Fitting a nanobody to holo-[acyl-carrier-protein] synthase

How does a binder cover a surface that is both oily and charged? This site on holo-[acyl-carrier-protein] synthase mixes aromatic rings with arginines along its helices, next to a loop bearing a methionine. Burying nonpolar groups is generally favorable, but any polar group that loses its water needs a new partner.

Here we compare a ranked series of nanobody variants. All structures and outcomes are computed predictions, and nothing has been measured.

Target sequence: MIVGFGIDIMSTERIKKAIDRFGDRFIKRIYTSREIELVSRRKNQYEVYAAYWAVKEATMKALGTGNRMGVYFKDIEILHEKSGKPYLRLYNWSKKHADKLGVKNVAVSMSHLEDIVVGSVIFED

Starting nanobody: QLQLVESGGGLVQAGGSMRLSCAASRNIDNFALGWHRQAPGKQRELVAKIFFDLTYYADSVKGRFTISRDNTKNTVYLQMNSLKVEDTAVYYCAAQEIFTNTPYWGQGTQVTVSS

Structure prediction before any mutation:
């Protein structure tokens, strides 16, 4: 049974502007060390940062954080299997909430068109 | 440990404009900041949020409301244009610390839009 669903979109240009203005303070506040390392190997770094942001926001929506501002970015880590397939690792409050929902399976997808990226997350018990 | 104080609410005619301010008691660099509202008999809803320069708006206010922040003054703003009677609510300033998930709420300010 689906127990959570989230979708979010983000502009690559908006992420670029935030990174250009705030630098490492922005990046290190949002992304984990492993995410930063993975992004450093990509040609399209801003697009990947934007996609990861969208997935983190989609995850917060899927957890049902309605009256909160949903700021758990580093507690939601996007990782990749050897195949390149993305998956999530949840920590702290985000993990506690996923456990309360009975989440056993997670589906993650990301896509882009031009300067827009989309991220989606499905939680299944 | 973080205090939020709203100001700028009041009575305004439909089609008018109003600017809400929210002063924070300390530095807001590590916070997501936003505005929620609660109309009578309704649940509190997110209106707008800002984290660094990244903004989100509820569909009902897109194009009419603008959130901004001034970290040097520890203040977040909500510019409300083209106000509708449906915008009548108590507006709450909200903050959430990025790494602890600790939420903070202001006391709210009433916005009343008359036809």
């Amino acid at each position: 049974m689906i127990v959570g669903f989230g979708i979010d979109i983000m502009s690559t240009e908006r992420i670029k502007k935030a990174i250009d203005r705030f630098g490492d303070r922005f990046i290190k506040r949002i992304y984990t060390s492993r995410e930063i390392e993975l992004v450093s190997r990509r040609k399209n770094q801003y697009e990947v940062y934007a996609a990861y942001w969208a997935v983190k926001e989609a995850t917060m929506k899927a957890l049902g954080t309605g009256n909160r501002m949903g700021v758990y970015f580093k507690d939601i880590e996007i990782l990749h299997e050897k195949s390149g397939k993305p998956y999530l690792r949840l920590y702290n409050w985000s993990k506690k909430h996923a456990d309360k929902l009975g989440v056993k399976n997670v589906a993650v997808s990301m896509s882009h068109l031009e300067d827009i990226v989309v991220g989606s997350v499905i939680f299944e018990d | 440990q973080l205090q939020l104080v709203e100001s700028g609410g009041g009575l305004v005619q439909a089609g008018g404009s109003m600017r809400l301010s929210c002063a924070a008691s300390r530095n807001i660099d590590n916070f997501a900041l936003g505005w929620h509202r609660q109309a009578p008999g309704k649940q509190r809803e997110l209106v707008a949020k800002i984290f660094f320069d990244l903004t989100y708006y509820a569909d009902s206010v897109k194009g009419r409301f603008t959130i901004s922040r001034d970290n040097t003054k520890n203040t977040v703003y909500l510019q409300m244009n083209s106000l509708k009677v449906e915008d009548t609510a108590v507006y709450y300033c909200a903050a959430q610390e990025i790494f602890t998930n600790t939420p903070y709420w202001g006391q709210g300010t009433q916005v009343t839009v008359s036809s």

Numbering runs sequentially along each chain and follows no antibody scheme. Of the nanobody's three binding loops, CDR2 initially lies against the target's helices, while CDR1 and CDR3 meet the loop around target Met69. A script chooses the mutations, all in the nanobody, and applies them to the template, meaning the best design so far.

Q: What do Ala95→Ile and Gln96→Phe do in CDR3? Ala95 grazes target Met69, while Gln96 rests on Met69 and Val71 and hydrogen-bonds to that loop's backbone.

A: The mutant is far inferior by the score, with no reliable predicted placement. Phenylalanine cannot replace glutamine's hydrogen bonds, a plausible cost, though the larger residue at 95 may contribute.

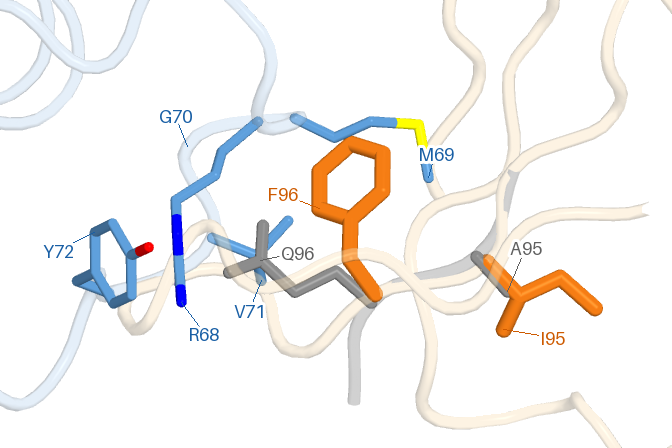
Gln96→Phe and Ala95→Ile overlaid on the template's pose near target Met69 and Val71, with old side chains gray, new ones orange and target residues blue. In every panel, a dashed line is a polar contact in that particular model; the text counts only contacts that most of the models share.

Q: How about Asp29→Trp in CDR1, with Ala95→Ile and Asn101→Met in CDR3? Asp29 and Ala95 lightly touch target Arg25 and Met69, respectively, and Asn101's backbone hydrogen-bonds to target Arg68.

A: By the score, this combination is far inferior. Its position on the target is uncertain, so contacts cannot tell us which mutation is responsible.

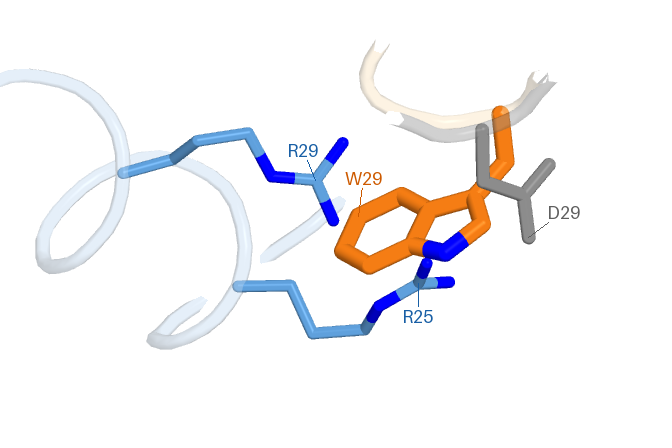
Asp29→Trp superimposed on the template's pose, beside target Arg25 and Arg29.

Q: What does Asn101→Trp do alone, at the position whose backbone bonds to target Arg68?

A: It is far inferior by the score, and no convincing complex emerges. Tryptophan keeps the same backbone atoms, so the likely difficulty is accommodating its large ring beside the target loop.

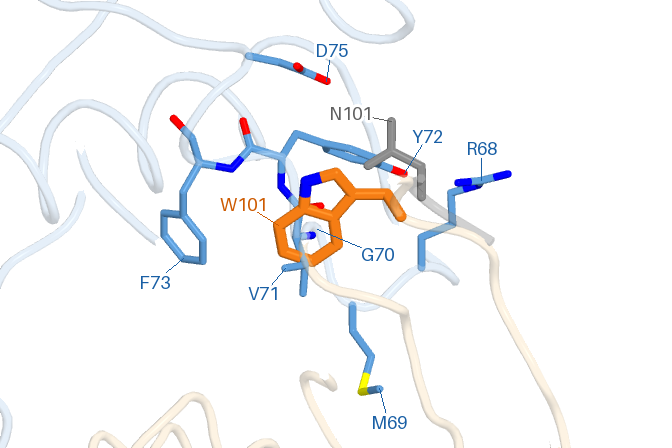
Asn101→Trp laid onto the template's pose, near target Arg68, Tyr72 and Asp75.

Q: What follows from Phe52→Arg and Tyr56→Phe in CDR2, plus Asn101→Thr? Phe52 nestles against target Phe22, Phe26 and Arg29. Tyr56 has no lasting partner, and Asn101 has its backbone bond to target Arg68.

A: The result is far inferior by the score and cannot be placed reliably. Arginine would bring positive charge toward target Arg29, but the three effects cannot be separated.

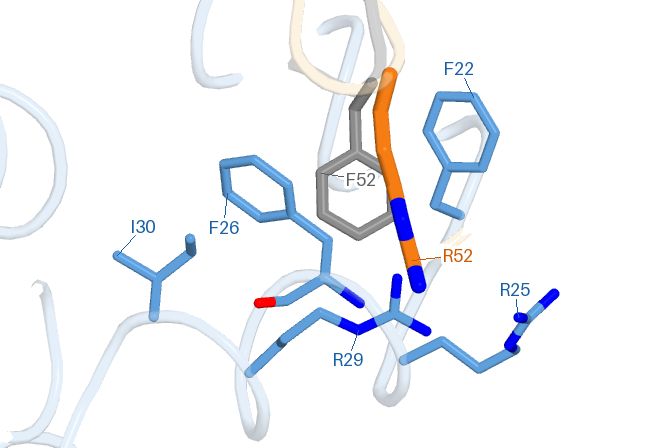
Phe52→Arg overlaid on the template's pose, among target Phe22, Phe26 and Arg29.

Q: And Phe52→Asp alone, replacing the ring that meets target Phe22, Phe26 and Arg29 with an acid?

A: This too is far inferior by the score, without a dependable binding geometry. Any attraction to the arginine apparently fails to repay the loss of aromatic packing.

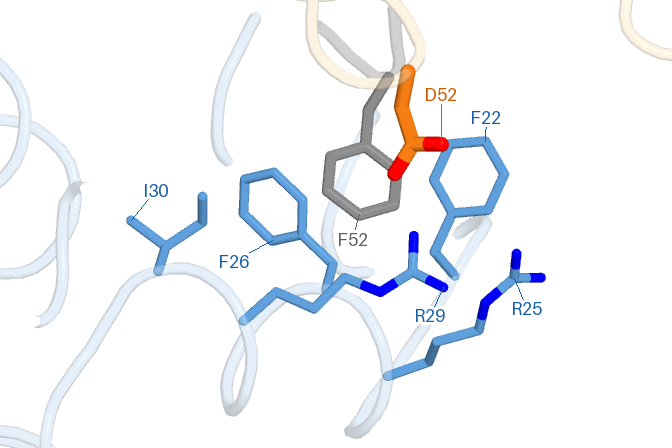
Phe52→Asp with target Phe22, Phe26 and Arg29.

Q: What happens with Asp29→Lys and Phe52→Met? Asp29 brushes target Arg25, and Phe52 lies against the target's pair of phenylalanines.

A: The score rates the mutant far inferior, and its docking is unresolved. Methionine may be a poor substitute for a flat ring, or lysine may be repelled by the target's arginines, or both.

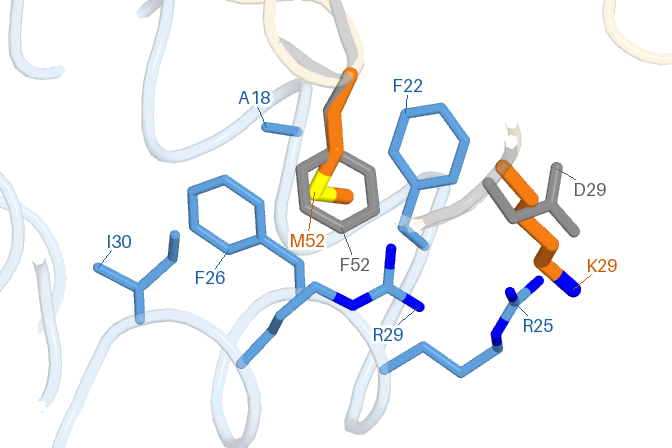
Phe52→Met and Asp29→Lys laid onto the template's pose, near target Phe22, Arg25 and Phe26.

Q: How does Pro103→Glu fare in CDR3, where the proline only skims target Arg68?

A: It is superior by the score and becomes the template. Glu103 lies against target Arg68 and Met69, forms a salt bridge with Arg68, and hydrogen-bonds to Tyr72 and the Met69 backbone. Nanobody His36 also gains a bond to the backbone of target Arg68. The acid probably helps by supplying polar partners that proline cannot.

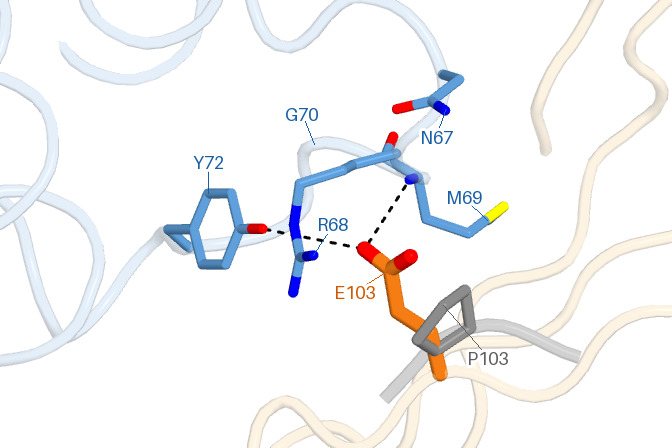
Pro103→Glu beside target Arg68, Met69 and Tyr72.

Q: What about Phe51→Val in CDR2? The ring currently contacts target Ile30, Trp53, Val71 and Phe73.

A: Superior by the score, this mutant is carried forward. Val51 keeps only target Trp53 and Phe73, while nanobody Tyr56 gains a hydrogen bond to target Asp8. A smaller nonpolar residue may let CDR2 settle more comfortably, even though it touches less.

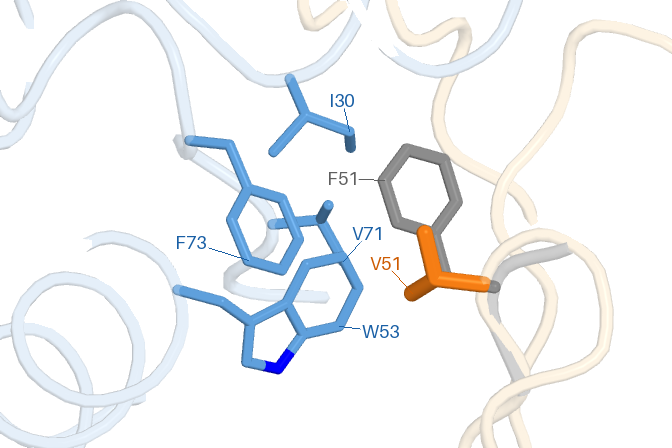
Phe51→Val among target Ile30, Trp53, Val71 and Phe73.

Q: What does Asp29→Trp do by itself? In this template, Asp29's backbone hydrogen-bonds to target Arg25.

A: The mutant is far inferior by the score. Trp29 leans on Arg25 without that bond. Farther away, nanobody Asp53 loses target Phe22, and Tyr56 loses target Asp8 and Glu57, suggesting that the bulky ring shifts the wider interface.

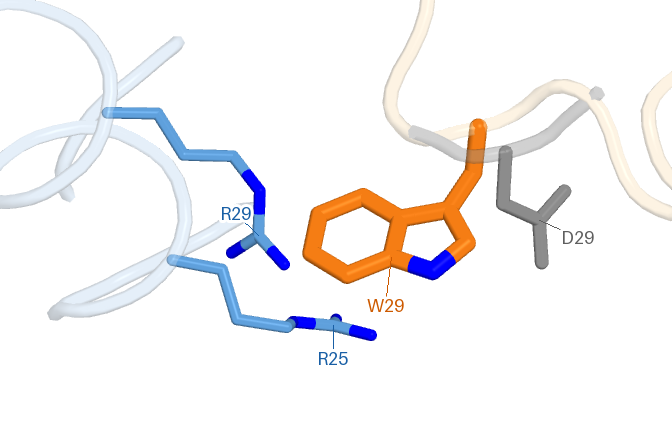
Asp29→Trp next to target Arg25 and Arg29.

Q: Leu54 in CDR2 sits against target Arg14, Phe26 and Trp53. How does Leu54→Tyr compare?

A: It comes out far inferior by the score. Tyr54 touches target Met10, Trp53 and Glu57 and hydrogen-bonds to Asp8, while nanobody Tyr56 loses its contacts with those two acids. The new bond seems poor compensation for giving up leucine's fit.

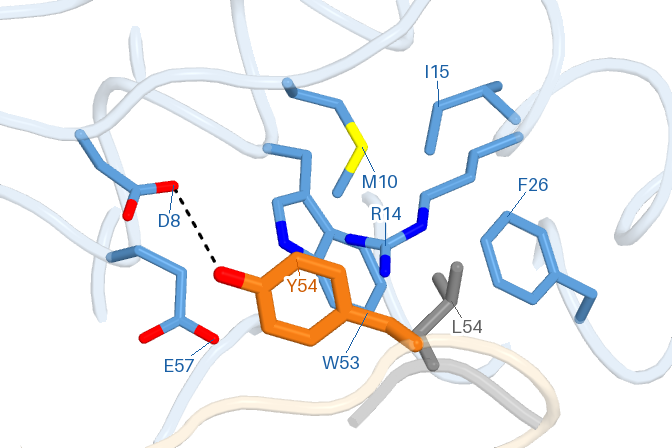
Leu54→Tyr with target Asp8, Met10, Phe26, Trp53 and Glu57.

Q: Next door, Thr55 makes only glancing contact with target Arg14. What comes of Thr55→Gln?

A: The two designs are about level by the score, so the template stays. Gln55 hydrogen-bonds to Arg14, but losses may offset this: nanobody Tyr56 leaves target Asp8 and Glu57, and nanobody Trp105 leaves target Asn67.

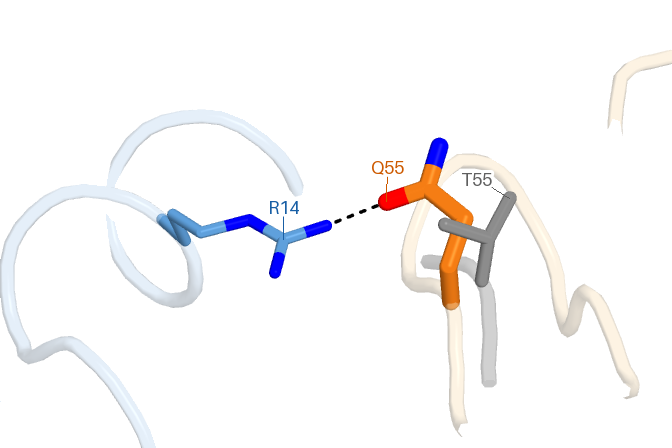
Thr55→Gln beside target Arg14.

Q: What if Phe52→Leu accompanies Leu54→Ile? Phe52 now contacts target Phe22, Arg25, Phe26, Arg29 and Ile30, and Leu54 meets target Arg14, Phe26 and Trp53.

A: By the score, the pair is far inferior. Leu52 retains only target Phe22 and Phe26, and Ile54 touches target Met10 and Trp53. Both residues remain oily, so shape probably matters at one or both positions.

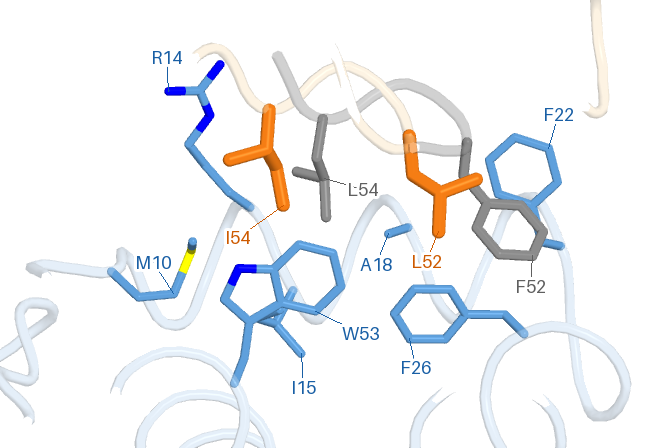
Leu54→Ile and Phe52→Leu near target Met10, Phe22, Phe26 and Trp53.

Q: How do Asn30→Asp in CDR1 and Phe99→Arg in CDR3 fare? Asn30 hydrogen-bonds to target Arg29, and Phe99 rests against the same arginine.

A: Together they are superior by the score, and both enter the template. Asp30 forms salt bridges with target Arg25 and Arg29, while Arg99 lies against Arg29 despite their like charges. The bridges may outweigh that repulsion and the contacts lost by nanobody Tyr56 and Trp105, but neither mutation is tested alone.

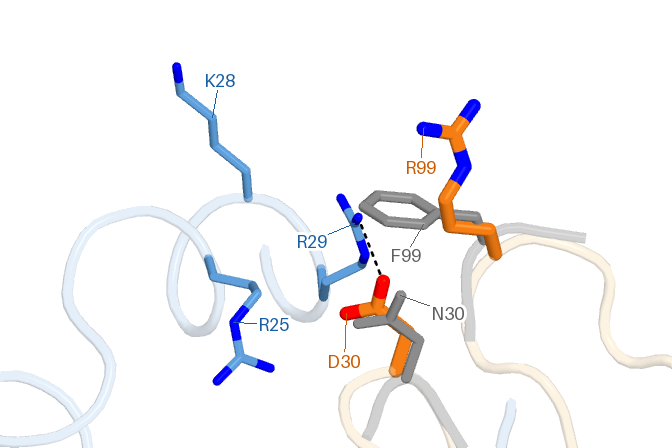
Asn30→Asp and Phe99→Arg with target Arg25, Lys28 and Arg29.

Q: Asn101 now touches target Tyr72 and hydrogen-bonds to target Asp75. What does Asn101→Gly change?

A: The score is essentially unchanged, and the template keeps asparagine. Glycine makes no persistent contact, and nanobody Arg99 no longer holds its charge close to target Arg29. Either these effects cancel or the asparagine contributes little.

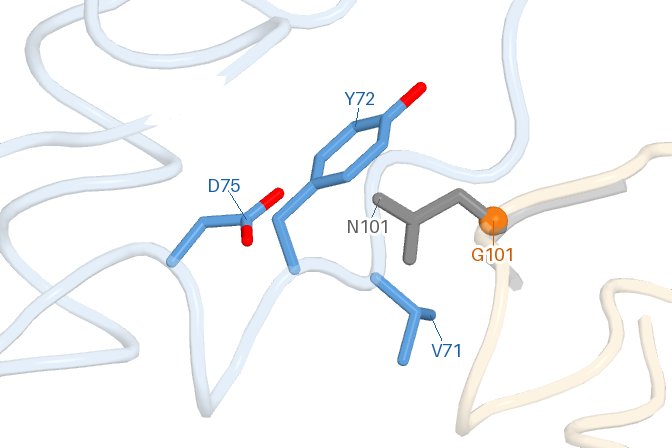
Asn101→Gly near target Val71, Tyr72 and Asp75.

Q: What about Lys49→Thr with Gln96→Leu? Lys49 in CDR2 forms a salt bridge with target Glu57. Gln96 contacts target Met69 and Val71 and bonds to the latter's backbone.

A: This mutant is far inferior by the score, with no trustworthy pose. Threonine lacks the charge and leucine lacks the amide, so either lost polar interaction could be responsible.

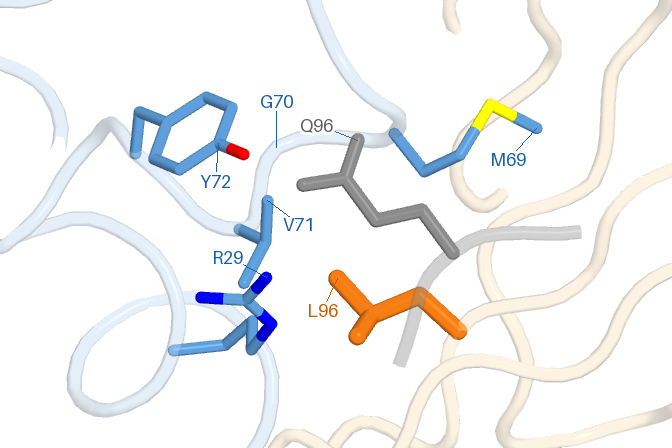
Gln96→Leu beside target Met69, Gly70 and Val71.

Q: How do Asp53→Ser, Thr55→Pro and Ile98→Leu work together? Asp53 forms a salt bridge with target Arg21 and touches Phe22, Thr55 grazes target Arg14, and Ile98 in CDR3 leans on target Arg29.

A: The trio is superior by the score and becomes the template. Ser53 keeps Phe22 but gives up the bridge, Pro55 has no regular partner, and Leu98 stays on Arg29. Nanobody Tyr56 now reaches target Lys61. These contacts do not clearly explain the gain, though proline might steady CDR2.

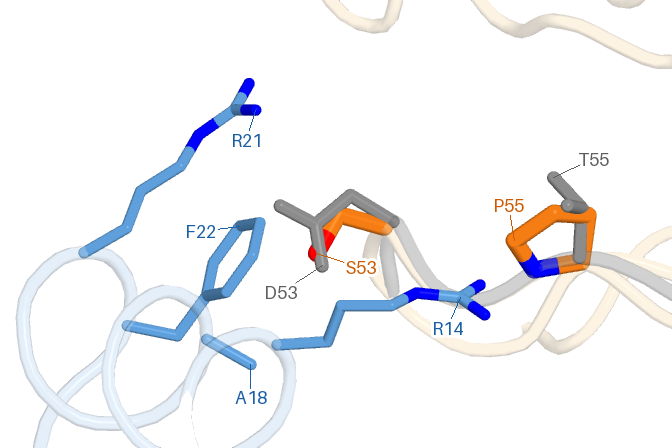
Asp53→Ser and Thr55→Pro with target Arg14, Arg21 and Phe22.

Q: What results from Leu33→Met, Tyr56→Asp and Glu103→Ala? Leu33 in CDR1 brushes target Met69, and Tyr56 rests on target Lys61. Glu103 contacts target Arg68 and Met69, bonding to the methionine's backbone.

A: The mutant is inferior by the score. Met33 remains a marginal contact, Asp56 sits near the like charges of target Asp8 and Glu57, and Ala103 loses hold of the loop. Nanobody Arg44 and Val51 also lose target Asn67 and Val71, respectively. Repulsion and the lost loop contacts are both plausible causes.

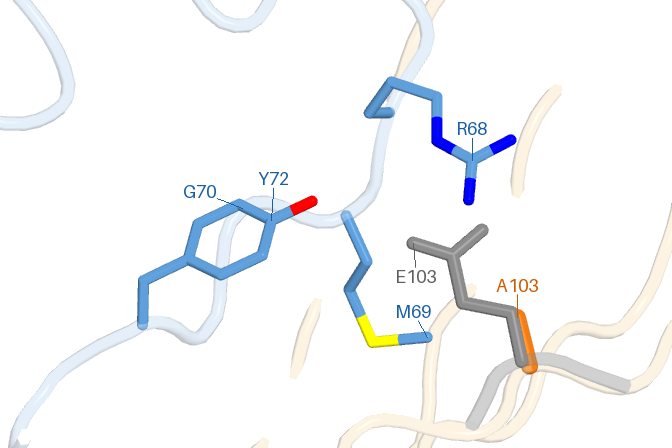
Glu103→Ala near target Arg68, Met69 and Tyr72.

Q: What do Ala32→Ser and Phe52→Tyr, each adding a hydroxyl, do? Ala32 in CDR1 touches target Val71, and Phe52 spans the target patch from Phe22 to Ile30.

A: By the score, they are inferior to the template. Ser32 merely skims target Met69, and Tyr52 keeps the patch except for Arg25. Nanobody Asp29 loses its bond to that arginine and Ala94 leaves target Met69, although Glu103 regains its bridge to target Arg68. One or both hydroxyls may be awkward in these largely nonpolar surroundings.

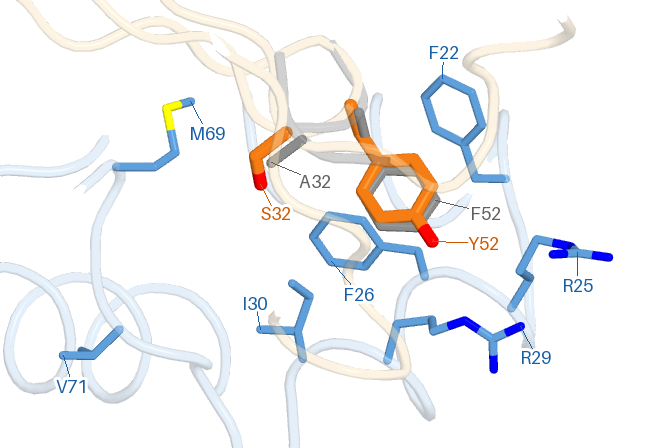
Phe52→Tyr and Ala32→Ser with target Phe22, Arg25, Phe26, Met69 and Val71.

Q: How does Phe52→His fare, changing the ring that meets target Phe22, Arg25, Phe26, Arg29 and Ile30?

A: It is far inferior by the score. His52 reaches only the two phenylalanines, and nanobody Asp29 loses its backbone bond to target Arg25. The smaller, more polar ring probably covers this patch less well.

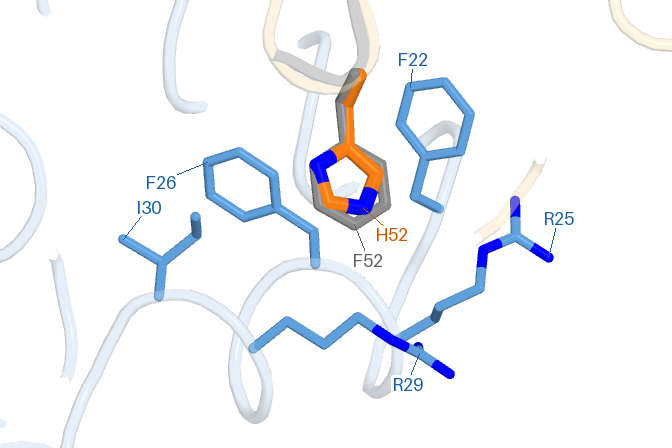
Phe52→His among target Phe22, Arg25, Phe26, Arg29 and Ile30.

The best design overall carries Asn30→Asp, Phe51→Val, Asp53→Ser, Thr55→Pro, Ile98→Leu, Phe99→Arg and Pro103→Glu. It is far superior to the start by the score, and its interface is predicted with confidence.

Final nanobody: QLQLVESGGGLVQAGGSMRLSCAASRNIDDFALGWHRQAPGKQRELVAKIVFSLPYYADSVKGRFTISRDNTKNTVYLQMNSLKVEDTAVYYCAAQELRTNTEYWGQGTQVTVSS

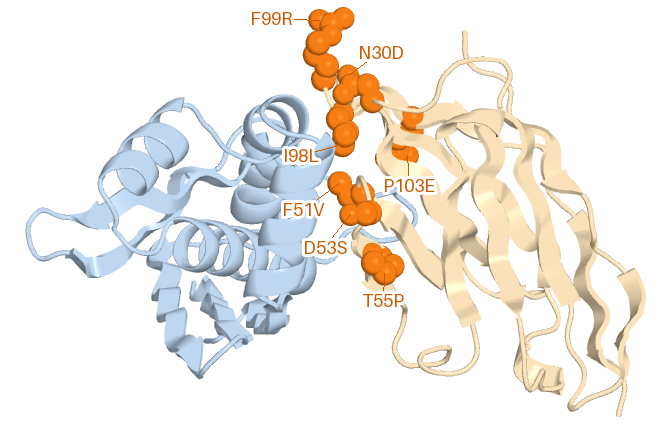
The whole final complex, with the target pale blue, the nanobody pale orange and side chains that differ from the start as orange spheres.

Against the target's helices, the predictions favor a carefully sized nonpolar core in CDR2: phenylalanine at 52, leucine at 54 and a compact valine at 51. Every mutant replacing Phe52 falls behind, although only aspartate and histidine are tested alone. Around that core, the favored design pairs opposite charges, with nanobody Lys49 facing target Glu57 and nanobody Asp30 facing target Arg29.

At the target's Met69 loop, the predictions favor side chains that can hydrogen-bond to backbone, namely Gln96 and Glu103, with small Ala32 and Ala94 packed nearby. Glu103 has the clearest support, since it improves the score by itself. Nanobody positions 55 and 101 allow some variation. The changes to avoid are tryptophan at 29 or 101, tyrosine at 54, polar replacements at 52 and, less certainly, an acid at 56 or a nonpolar residue at 96. In these models, an added hydrogen bond is seldom worth disturbing a side chain that already fits.